Student: The target is a transposase IS200-like domain-containing protein from a Verrucomicrobiota bacterium, possibly just one domain of it.

Target sequence: MYQRFNRRRPAEGVFVCRGQSTIVFVTACSRKRKPVLDNPIFHAALIDSWREASSWLVGFYLIMPDHVHLFCAPSDESHEIETWVTFWKRCLRRRLKTAEQLFQAHSFHHRLRQNESYSEKWNYVRMNPVRAGLVTDPDEWPYQGALNELDW

The starting design, a 92-residue minibinder: MTLEELQELLKESVRGLPDAGERRFIRELAAAANGEPDDFAFLAGAALDDYLEARGVSPEEATRQYNAMMRAIEEHPEAMRQAAREAYEEVQ

Predicted starting complex, target first:
């Protein structure tokens, strides 16, 4: 027997649905594609904003000069993903002490299908700085990480 | 933006002299179409978002067009990519 449910941080030994993922891939682009996101101040503020916006948990993420990729799963069933994205963008502006909109109005989201692999999608995404010619080894890119384990 | 709406926008741009914003949109959409397939949807969406903001489209209409484009790309990924490439060739 299997179970379906939104991803939450499990109690010790409790699991989410086997074979089904609630993981969503999100991409947010800077306004006008300005290449201004790849810096330590933005990186730290982004992480703190995601920790504050706790109705979803962020897993792997990658900050490119003009966009951010992240994988996330719900920790609270009450919030729509668009509401959560709007909220952490607002937290981020507050932490950066700016009223300026940093991101475009809309963000891309894609819920991973049963036939899609979180690790394979991350392996594709993490190569972006190499494809962009910013580094030759993806591990050399400093603006990336993993905040939570979303899949086991 | 649906495939039909994209085709109509491109026809109107070719009929008239496309302005700088239209040329930028067409160029960015074609660049997305010629890049990595997994990146097309978010890059096309980003191009559309910039274009709609520059046009001063209301937030409600911008959301409608953005969501329609995301649906069209999900349903017709190769047709949308081909339309983008053809539009760029037409304006060269």
């Amino acid at each position: 027997m299997y179970q379906r449910f939104n991803r939450r941080r499990p109690a010790e030994g409790v699991f989410v649905c086997r074979g089904q993922s609630t993981i969503v891939f999100v991409t947010a682009c800077s306004r006008k594609r300005k290449p201004v996101l790849d810096n330590p101040i933005f990186h730290a503020a982004l992480i703190d904003s995601w920790r504050e916006a706790s109705s979803w948990l962020v897993g792997f993420y990658l900050i490119m000069p003009d966009h951010v990729h992240l994988f996330c799963a719900p920790s609270d069933e009450s919030h729509e993903i668009e509401t959560w994205v709007t909220f952490w963008k607002r937290c981020l502006r507050r932490r950066l002490k700016t009223a300026e909109q940093l991101f475009q109005a809309h963000s891309f989201h894609h819920r991973l299908r049963q036939n899609e692999s979180y690790s394979e999608k991350w392996n594709y995404v993490r190569m972006n700085p190499v494809r962009a010619g910013l580094v030759t080894d993806p591990d050399e890119w400093p603006y990336q990480g993993a905040l939570n384990e979303l899949d086991w | 933006m649906t495939l039909e709406e994209l085709q109509e926008l491109l026809k109107e741009s070719v009929r008239g002299l496309p302005d700088a914003g239209e040329r930028r949109f067409i160029r960015e959409l074609a660049a997305a179409a010629n890049g990595e397939p997994d990146d097309f949807a978010f890059l096309a969406g980003a191009a559309l978002d910039d274009y709609l903001e520059a046009r001063g489209v209301s937030p409600e209409e911008a959301t409608r067009q953005y969501n329609a484009m995301m649906r069209a790309i999900e349903e017709h990924p190769e047709a949308m990519r081909q339309a983008a490439r053809e539009a760029y060739e037409e304006v060269q």

What does the site look like?

Tutor: The target's strands present Phe25, Thr27, Cys29, His67, His69 and Phe108. Its loops add Gln104, His106 and a basic stretch from Arg31 to Arg33, while a helix supplies Lys121 and Tyr124. The binder meets this surface mainly with helices 3 and 4. All the structures and binding changes we discuss are computed predictions, not measurements.

Student: What happens with A46S, in binder helix 3?

Tutor: Predicted affinity rises. Binder Ala46 rests against target Cys29 and hydrogen-bonds through its backbone to Gln104. Serine keeps both contacts and adds hydrogen bonds to target Arg33 and Gln104, so a small hydroxyl seems to suit this polar edge. The mutant becomes the parent, the best design so far, on which new edits are made and judged.

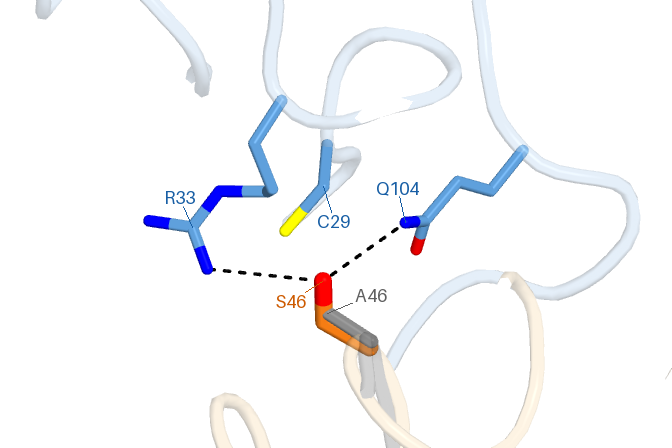
A46S beside target Cys29, Arg33 and Gln104, with the old side chain gray, the new one orange and target residues blue. The close-ups each come from a single predicted structure, whose polar contacts are dashed; a bond that most other predictions lack is treated as absent in the text.

Student: And D49Y, a turn further along?

Tutor: It underperforms badly in silico. Binder Asp49 lies against target Gln104 and hydrogen-bonds to the backbone and side chain of His106. The mutant has no reliable placement, so I can only infer that a bulky ring cannot stand in for that compact carboxylate. Asp49 stays.

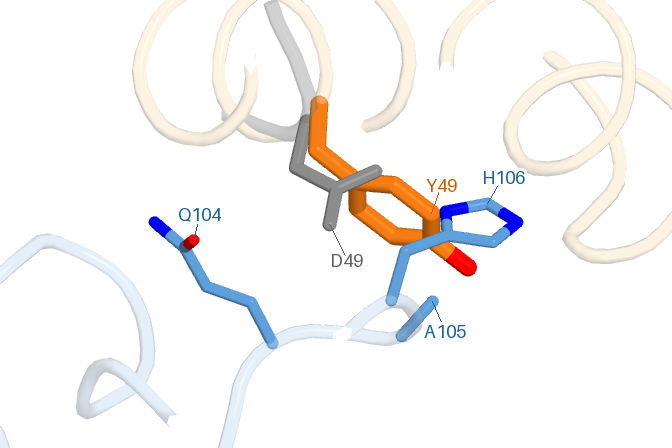
D49Y laid onto the parent's pose, with target Gln104, Ala105 and His106.

Student: What about A41S, S46D, E53F and A62Q together?

Tutor: Predicted affinity falls steeply, and none is kept. In the parent, Ala41 touches target Phe108, Ser46 bonds to target Arg33 and Gln104, Glu53 pairs with target Arg31, and Ala62 grazes target His106. Phenylalanine cannot form Glu53's salt bridge, but with no dependable pose and several edits, the cause remains open.

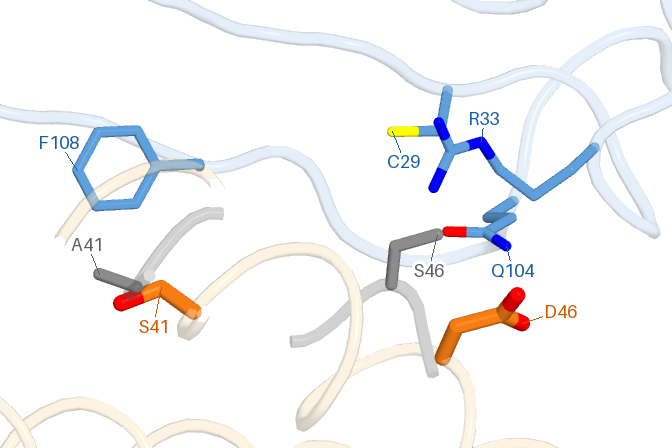
S46D and A41S on the parent's pose, with target Cys29, Arg33, Gln104 and Phe108.

Student: How do R24H, S46D, D50N and E74T fare?

Tutor: The mutant greatly underperforms in silico and cannot be placed with confidence, so the parent stands. Binder Arg24 has no lasting contact, but Asp50 bonds to target Gln104 and the Lys32 backbone, and binder Glu74 pairs with target Arg113. Both acids become neutral here. S46D appears again in a losing set, which is suspicious but does not isolate it.

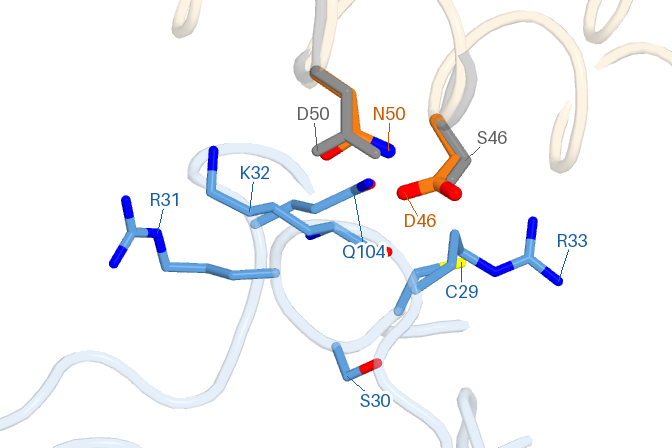
S46D and D50N on the parent's pose, with target Cys29 through Arg33 and Gln104.

Student: And E36D, F42M, D50E and A62Q?

Tutor: There is a large fall in predicted affinity, with no trustworthy pose, and the set is dropped. The parent's Phe42 nestles among target Thr27, Cys29, His67, His69 and Phe108, while its loop residue Glu36 touches target Arg131. Flexible methionine may fit less well than the ring, or Glu50 may overreach Asp50's partners. These effects cannot be separated.

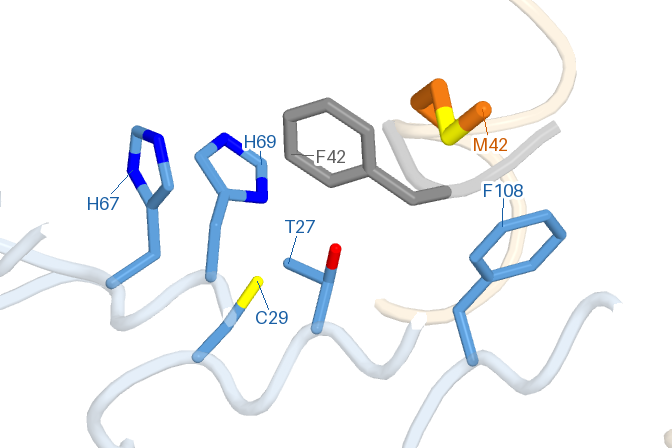
F42M on the parent's pose, among target Thr27, Cys29, His67, His69 and Phe108.

Student: What does F25R do, in binder helix 2?

Tutor: It outperforms the parent in silico and is carried forward. Neither side chain makes steady contact with the target, so the effect looks indirect. Binder Glu22 gains a salt bridge to target Arg33, and binder Asp38 shifts its packing from target Tyr124 to the target's Phe25 and Phe108. Meanwhile binder Phe42 and Ser46 lose touch with target His69 and Cys29, respectively. The contacts do not reveal why arginine brings this about.

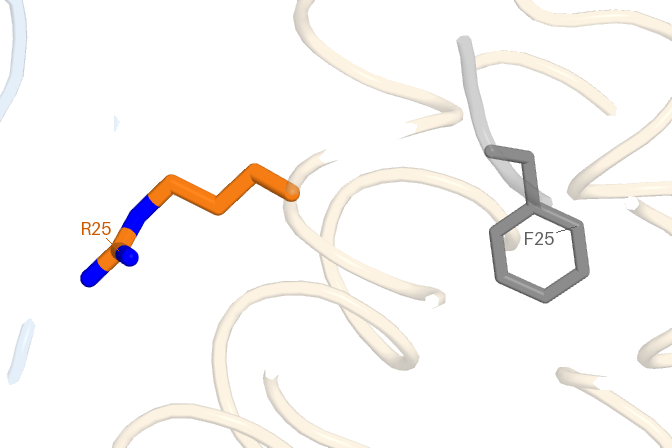
F25R with the old binder laid onto the new pose and no target residue near enough to draw.

Student: Suppose we combine D38R, F42E, D49N and Y66L.

Tutor: Predicted affinity falls sharply, so the parent is unchanged. Binder Asp38 forms a salt bridge with target Lys121, whereas arginine puts a positive charge beside that lysine. Binder Glu42 pairs with target Arg33 but gives up most of the ring's packing. Binder Asn49 and Leu66 still touch target His106, though the pose shifts. Repulsion and lost nonpolar contact are both plausible causes.

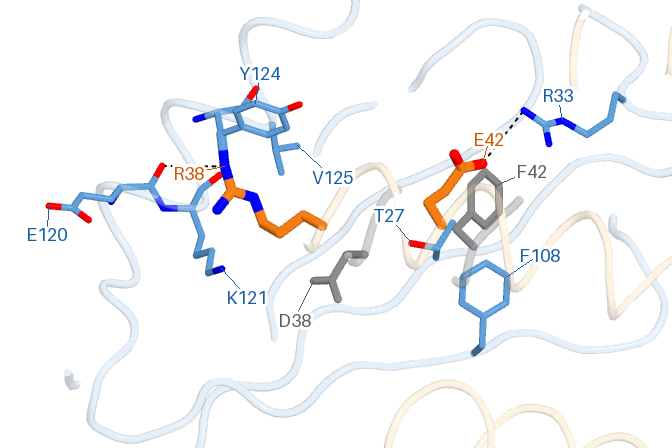
F42E and D38R with target Thr27, Arg33, Phe108, Glu120, Lys121, Tyr124 and Val125.

Student: What about A62V alone, in helix 4?

Tutor: It underperforms by a wide margin in silico, and alanine stays. Binder Ala62 only brushes target His106, while valine packs against it. The contacts do not explain the loss, although a branched side chain might crowd a histidine that binder Asp49, Thr63 and Tyr66 already engage.

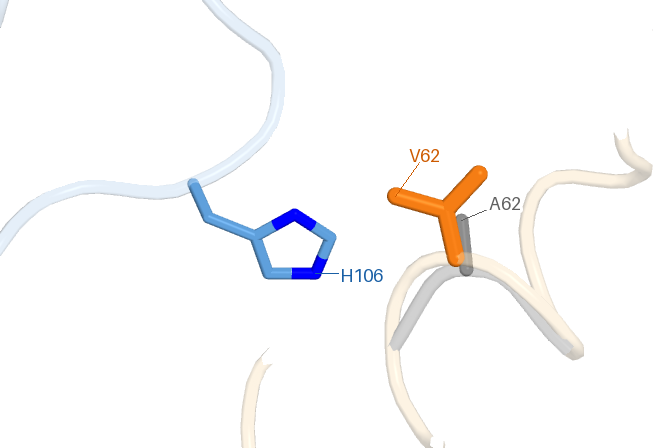
A62V next to target His106.

Student: And D39N, early in helix 3?

Tutor: Predicted affinity falls. Binder Asp39 packs against target Tyr124 and hydrogen-bonds to it, but asparagine scarcely reaches it. The side chains are similar in size, so the charged carboxylate is probably the better acceptor for the tyrosine hydroxyl. The parent keeps Asp39.

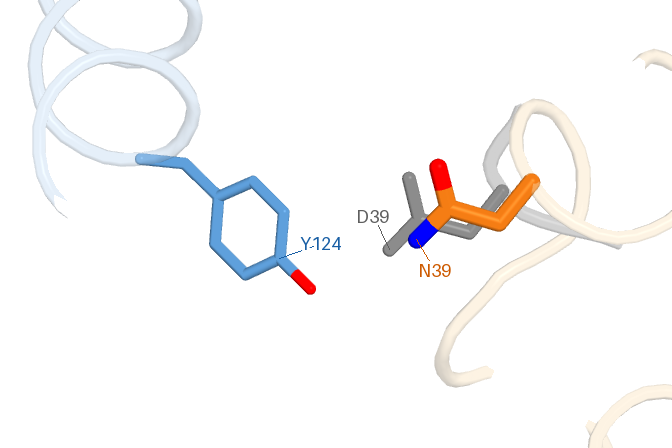
D39N next to target Tyr124.

Student: What comes of D49E, Y66R, E90R and V91L?

Tutor: A steep fall in predicted affinity, so all are discarded. Binder positions 90 and 91, in helix 5, have no steady target contact in the parent. Its Asp49 and Tyr66 both lie against target His106, and the tyrosine also bonds to the target's Ser107 backbone. Those edits are the likelier causes, though the mutant gives no reliable pose to check.

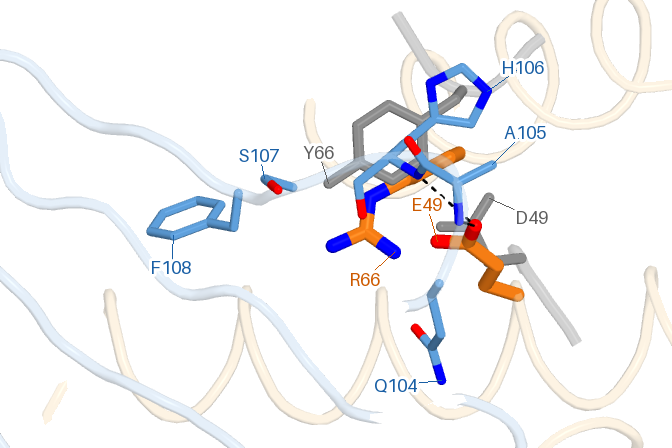
D49E and Y66R with target Gln104 through Phe108.

Student: And Y66R by itself?

Tutor: It also underperforms heavily in silico, with no convincing placement. This edit is thus enough for a large loss, which leaves the effect of D49E unknown. Arginine can donate hydrogen bonds, but presumably cannot reproduce the way tyrosine holds a ring against target His106 while reaching the neighboring backbone. Binder Tyr66 remains.

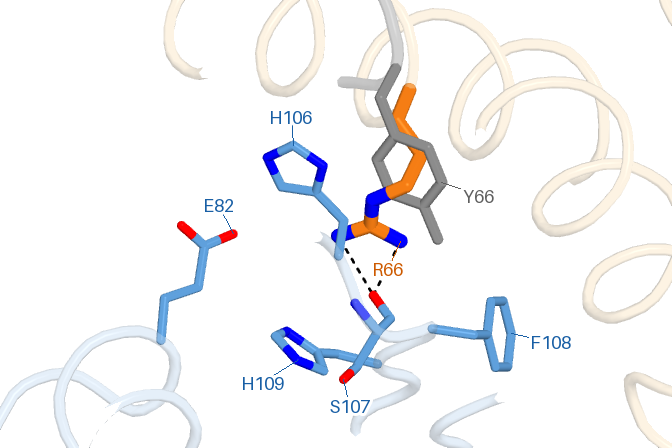
Y66R with target Glu82, His106, Ser107, Phe108 and His109.

Student: How about V14I, E36D, G45L and T63S?

Tutor: Predicted affinity rises, and this mutant becomes the parent. Binder Gly45, in helix 3, has no steady contact, whereas leucine packs against target Phe108. Binder Asp36 preserves Glu36's current contacts, a salt bridge to target Lys121 and packing with Tyr124. Binder Ser63 keeps the bond to target His106, and position 14, in helix 1, stays off the interface.

Elsewhere, binder Phe42 regains target His69, binder Asp49 adds a bond to the target's Ala105 backbone, and binder Ser46 regains target Cys29 but loses Arg33. Leucine is an appealing explanation, since it adds nonpolar contact and favors a helix more than glycine does, but no mutant isolates it.

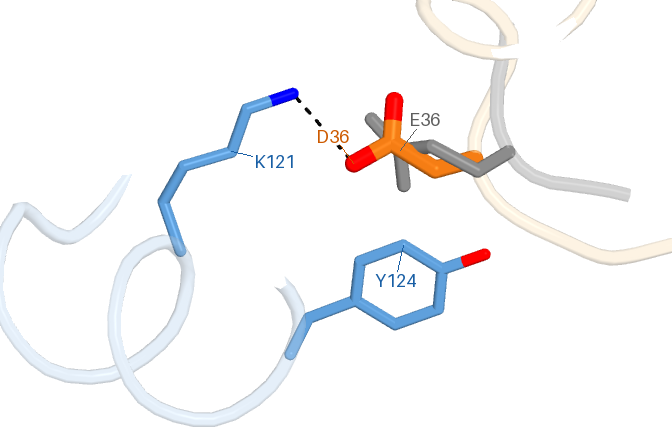
E36D with target Lys121 and Tyr124.

Student: What does F42E do on its own?

Tutor: Predicted affinity falls a long way, and Phe42 is retained. The glutamate leaves the strand surface that the ring covers, forming a salt bridge with target Arg31 and touching Gln101. The pose shifts, separating binder Glu22, Ser46 and Asp50 from target Arg33, Cys29 and Lys32, respectively. A new salt bridge apparently cannot repay that disruption.

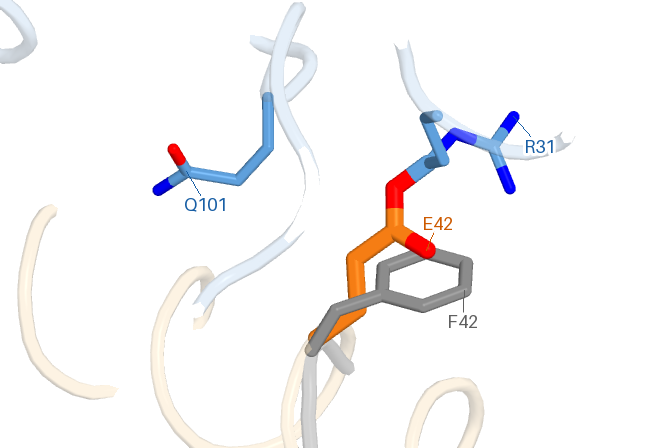
F42E with target Arg31 and Gln101, the old binder laid onto the new pose.

Student: And D38E, which keeps the charge?

Tutor: It strongly underperforms in silico and is rejected. Binder Asp38 fits against target Phe25, Phe108 and His110, hydrogen-bonds to that histidine and pairs with Lys121. Glutamate instead lies against target Tyr124 and Asn128. In the shifted pose, binder Asp36 loses its bridge to target Lys121, and binder Asp39 loses target Tyr124. Length seems to matter here as well as charge.

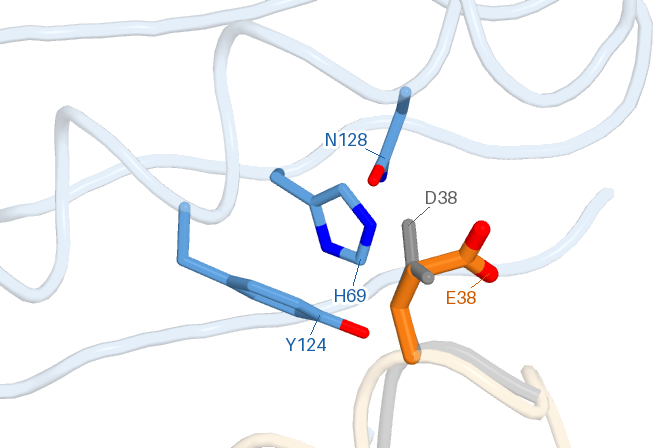
D38E with target His69, Tyr124 and Asn128, the old binder laid onto the new pose.

Student: What about E53M, further along helix 3?

Tutor: Predicted affinity falls markedly, and no pose is dependable. Binder Glu53 forms a salt bridge with target Arg31. Methionine has similar reach but no charge, which suggests that this basic loop needs an acidic partner. Glu53 stays.

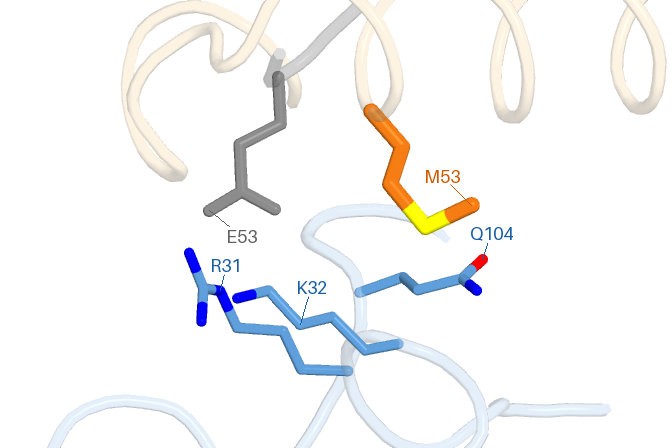
E53M with target Arg31, Lys32 and Gln104.

Student: How does a mutant with E22P, F42L, L45A and Y66K compare?

Tutor: It underperforms severely in silico, its placement is uncertain, and the parent stands. Proline removes the acid that pairs with target Arg33 and may distort binder helix 2. Binder Leu42 and Ala45 offer target Phe108 less surface. Lysine replaces binder Tyr66, which now bonds to the backbone of target Ser107 and Phe108. Any of these could contribute.

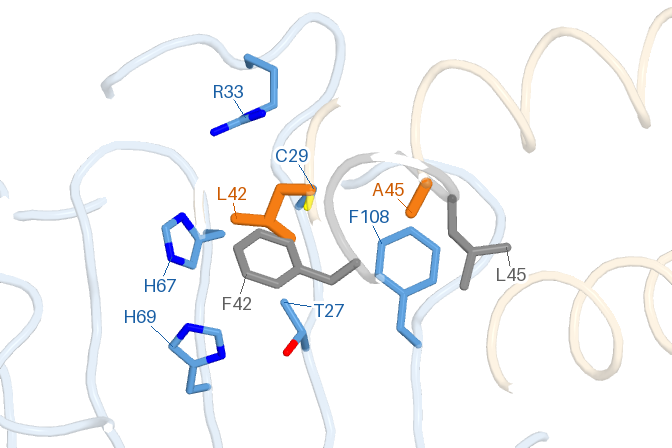
F42L and L45A with target Thr27, Cys29, Arg33, His67, His69 and Phe108.

Student: And D36P, D38P, D49H and D50E?

Tutor: Predicted affinity falls far below the parent's, so none is adopted. The binder takes a different pose, in which Pro36 and Glu50 have no steady partners, Pro38 touches target His109, and His49 just skims target Tyr124. The aspartates' bonds to target Lys121, His110, His106 and Gln104 are gone, which probably matters, though no single edit can be blamed.

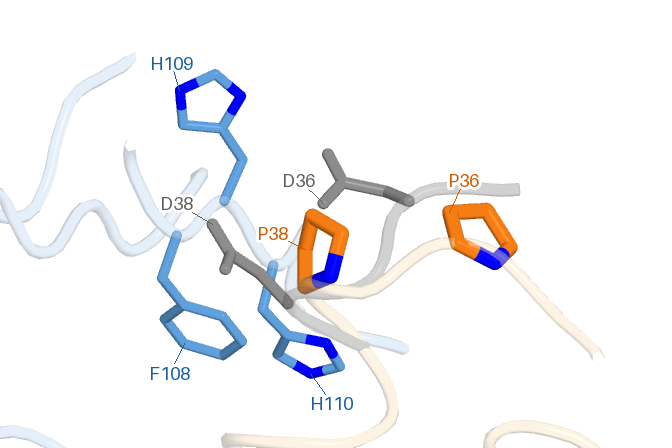
D38P and D36P with target Phe108, His109 and His110, the old binder laid onto the new pose.

Student: What happens with F42I?

Tutor: Predicted affinity holds about level. Isoleucine keeps the packing with target Thr27 and Phe108 but not with Cys29, His67 or His69, while binder Ser46 recovers its bond to target Arg33. An aromatic ring therefore seems dispensable if a suitable nonpolar side chain takes its place. With no clear gain, the parent keeps Phe42.

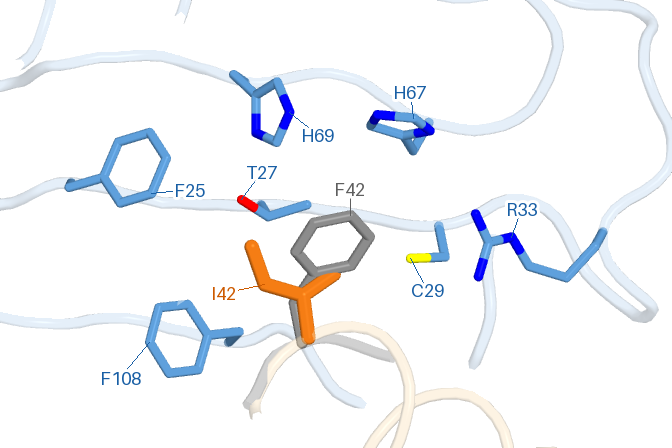
F42I with target Phe25, Thr27, Cys29, Arg33, His67, His69 and Phe108.

Student: Which design is best overall?

Tutor: The one carrying V14I, F25R, E36D, G45L, A46S and T63S. It far outperforms the starting design in silico, and its interface is predicted with confidence.

Its sequence: MTLEELQELLKESIRGLPDAGERRRIRELAAAANGDPDDFAFLALSALDDYLEARGVSPEEASRQYNAMMRAIEEHPEAMRQAAREAYEEVQ

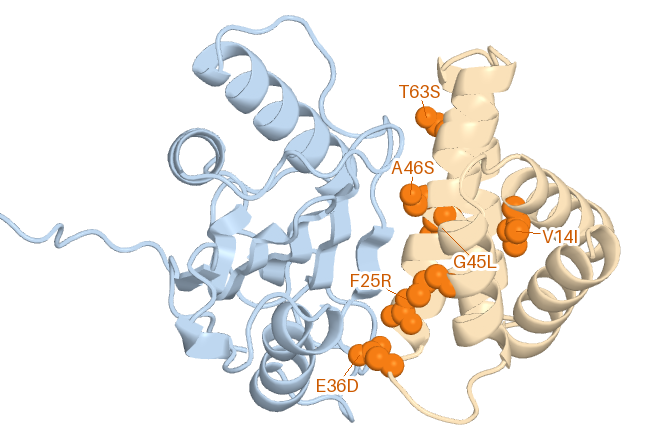
The final complex, with the target pale blue, the binder pale orange and side chains that differ from the start as orange spheres.

Student: So what does this target want from a binder?

Tutor: The predictions favor a nonpolar center surrounded by well-placed acids. At the center, binder position 42 takes phenylalanine or isoleucine, with binder Ala41, Leu45 and Met70 also covering target Phe108. On one side, binder Asp36 and Asp38 pair with target Lys121, and binder Asp39 bonds to target Tyr124. On the other, binder Glu22, Asp50 and Glu53 meet the target's basic loop. Binder Ser46, Asp49, Ser63 and Tyr66 hydrogen-bond along the target's stretch from Gln104 to Phe108. Arginine is favored at binder position 25, apparently indirectly.

In the binder, single edits argue against glutamate at 42 or 38, asparagine at 39, methionine at 53, tyrosine at 49, valine at 62 and arginine at 66. Aspartate at 46, changes at 50 and the prolines appear only in losing combinations, so those warnings are weaker. Even an edit that keeps the charge or adds a contact can lower predicted affinity, so match each side chain's length and shape to the site as carefully as its chemistry.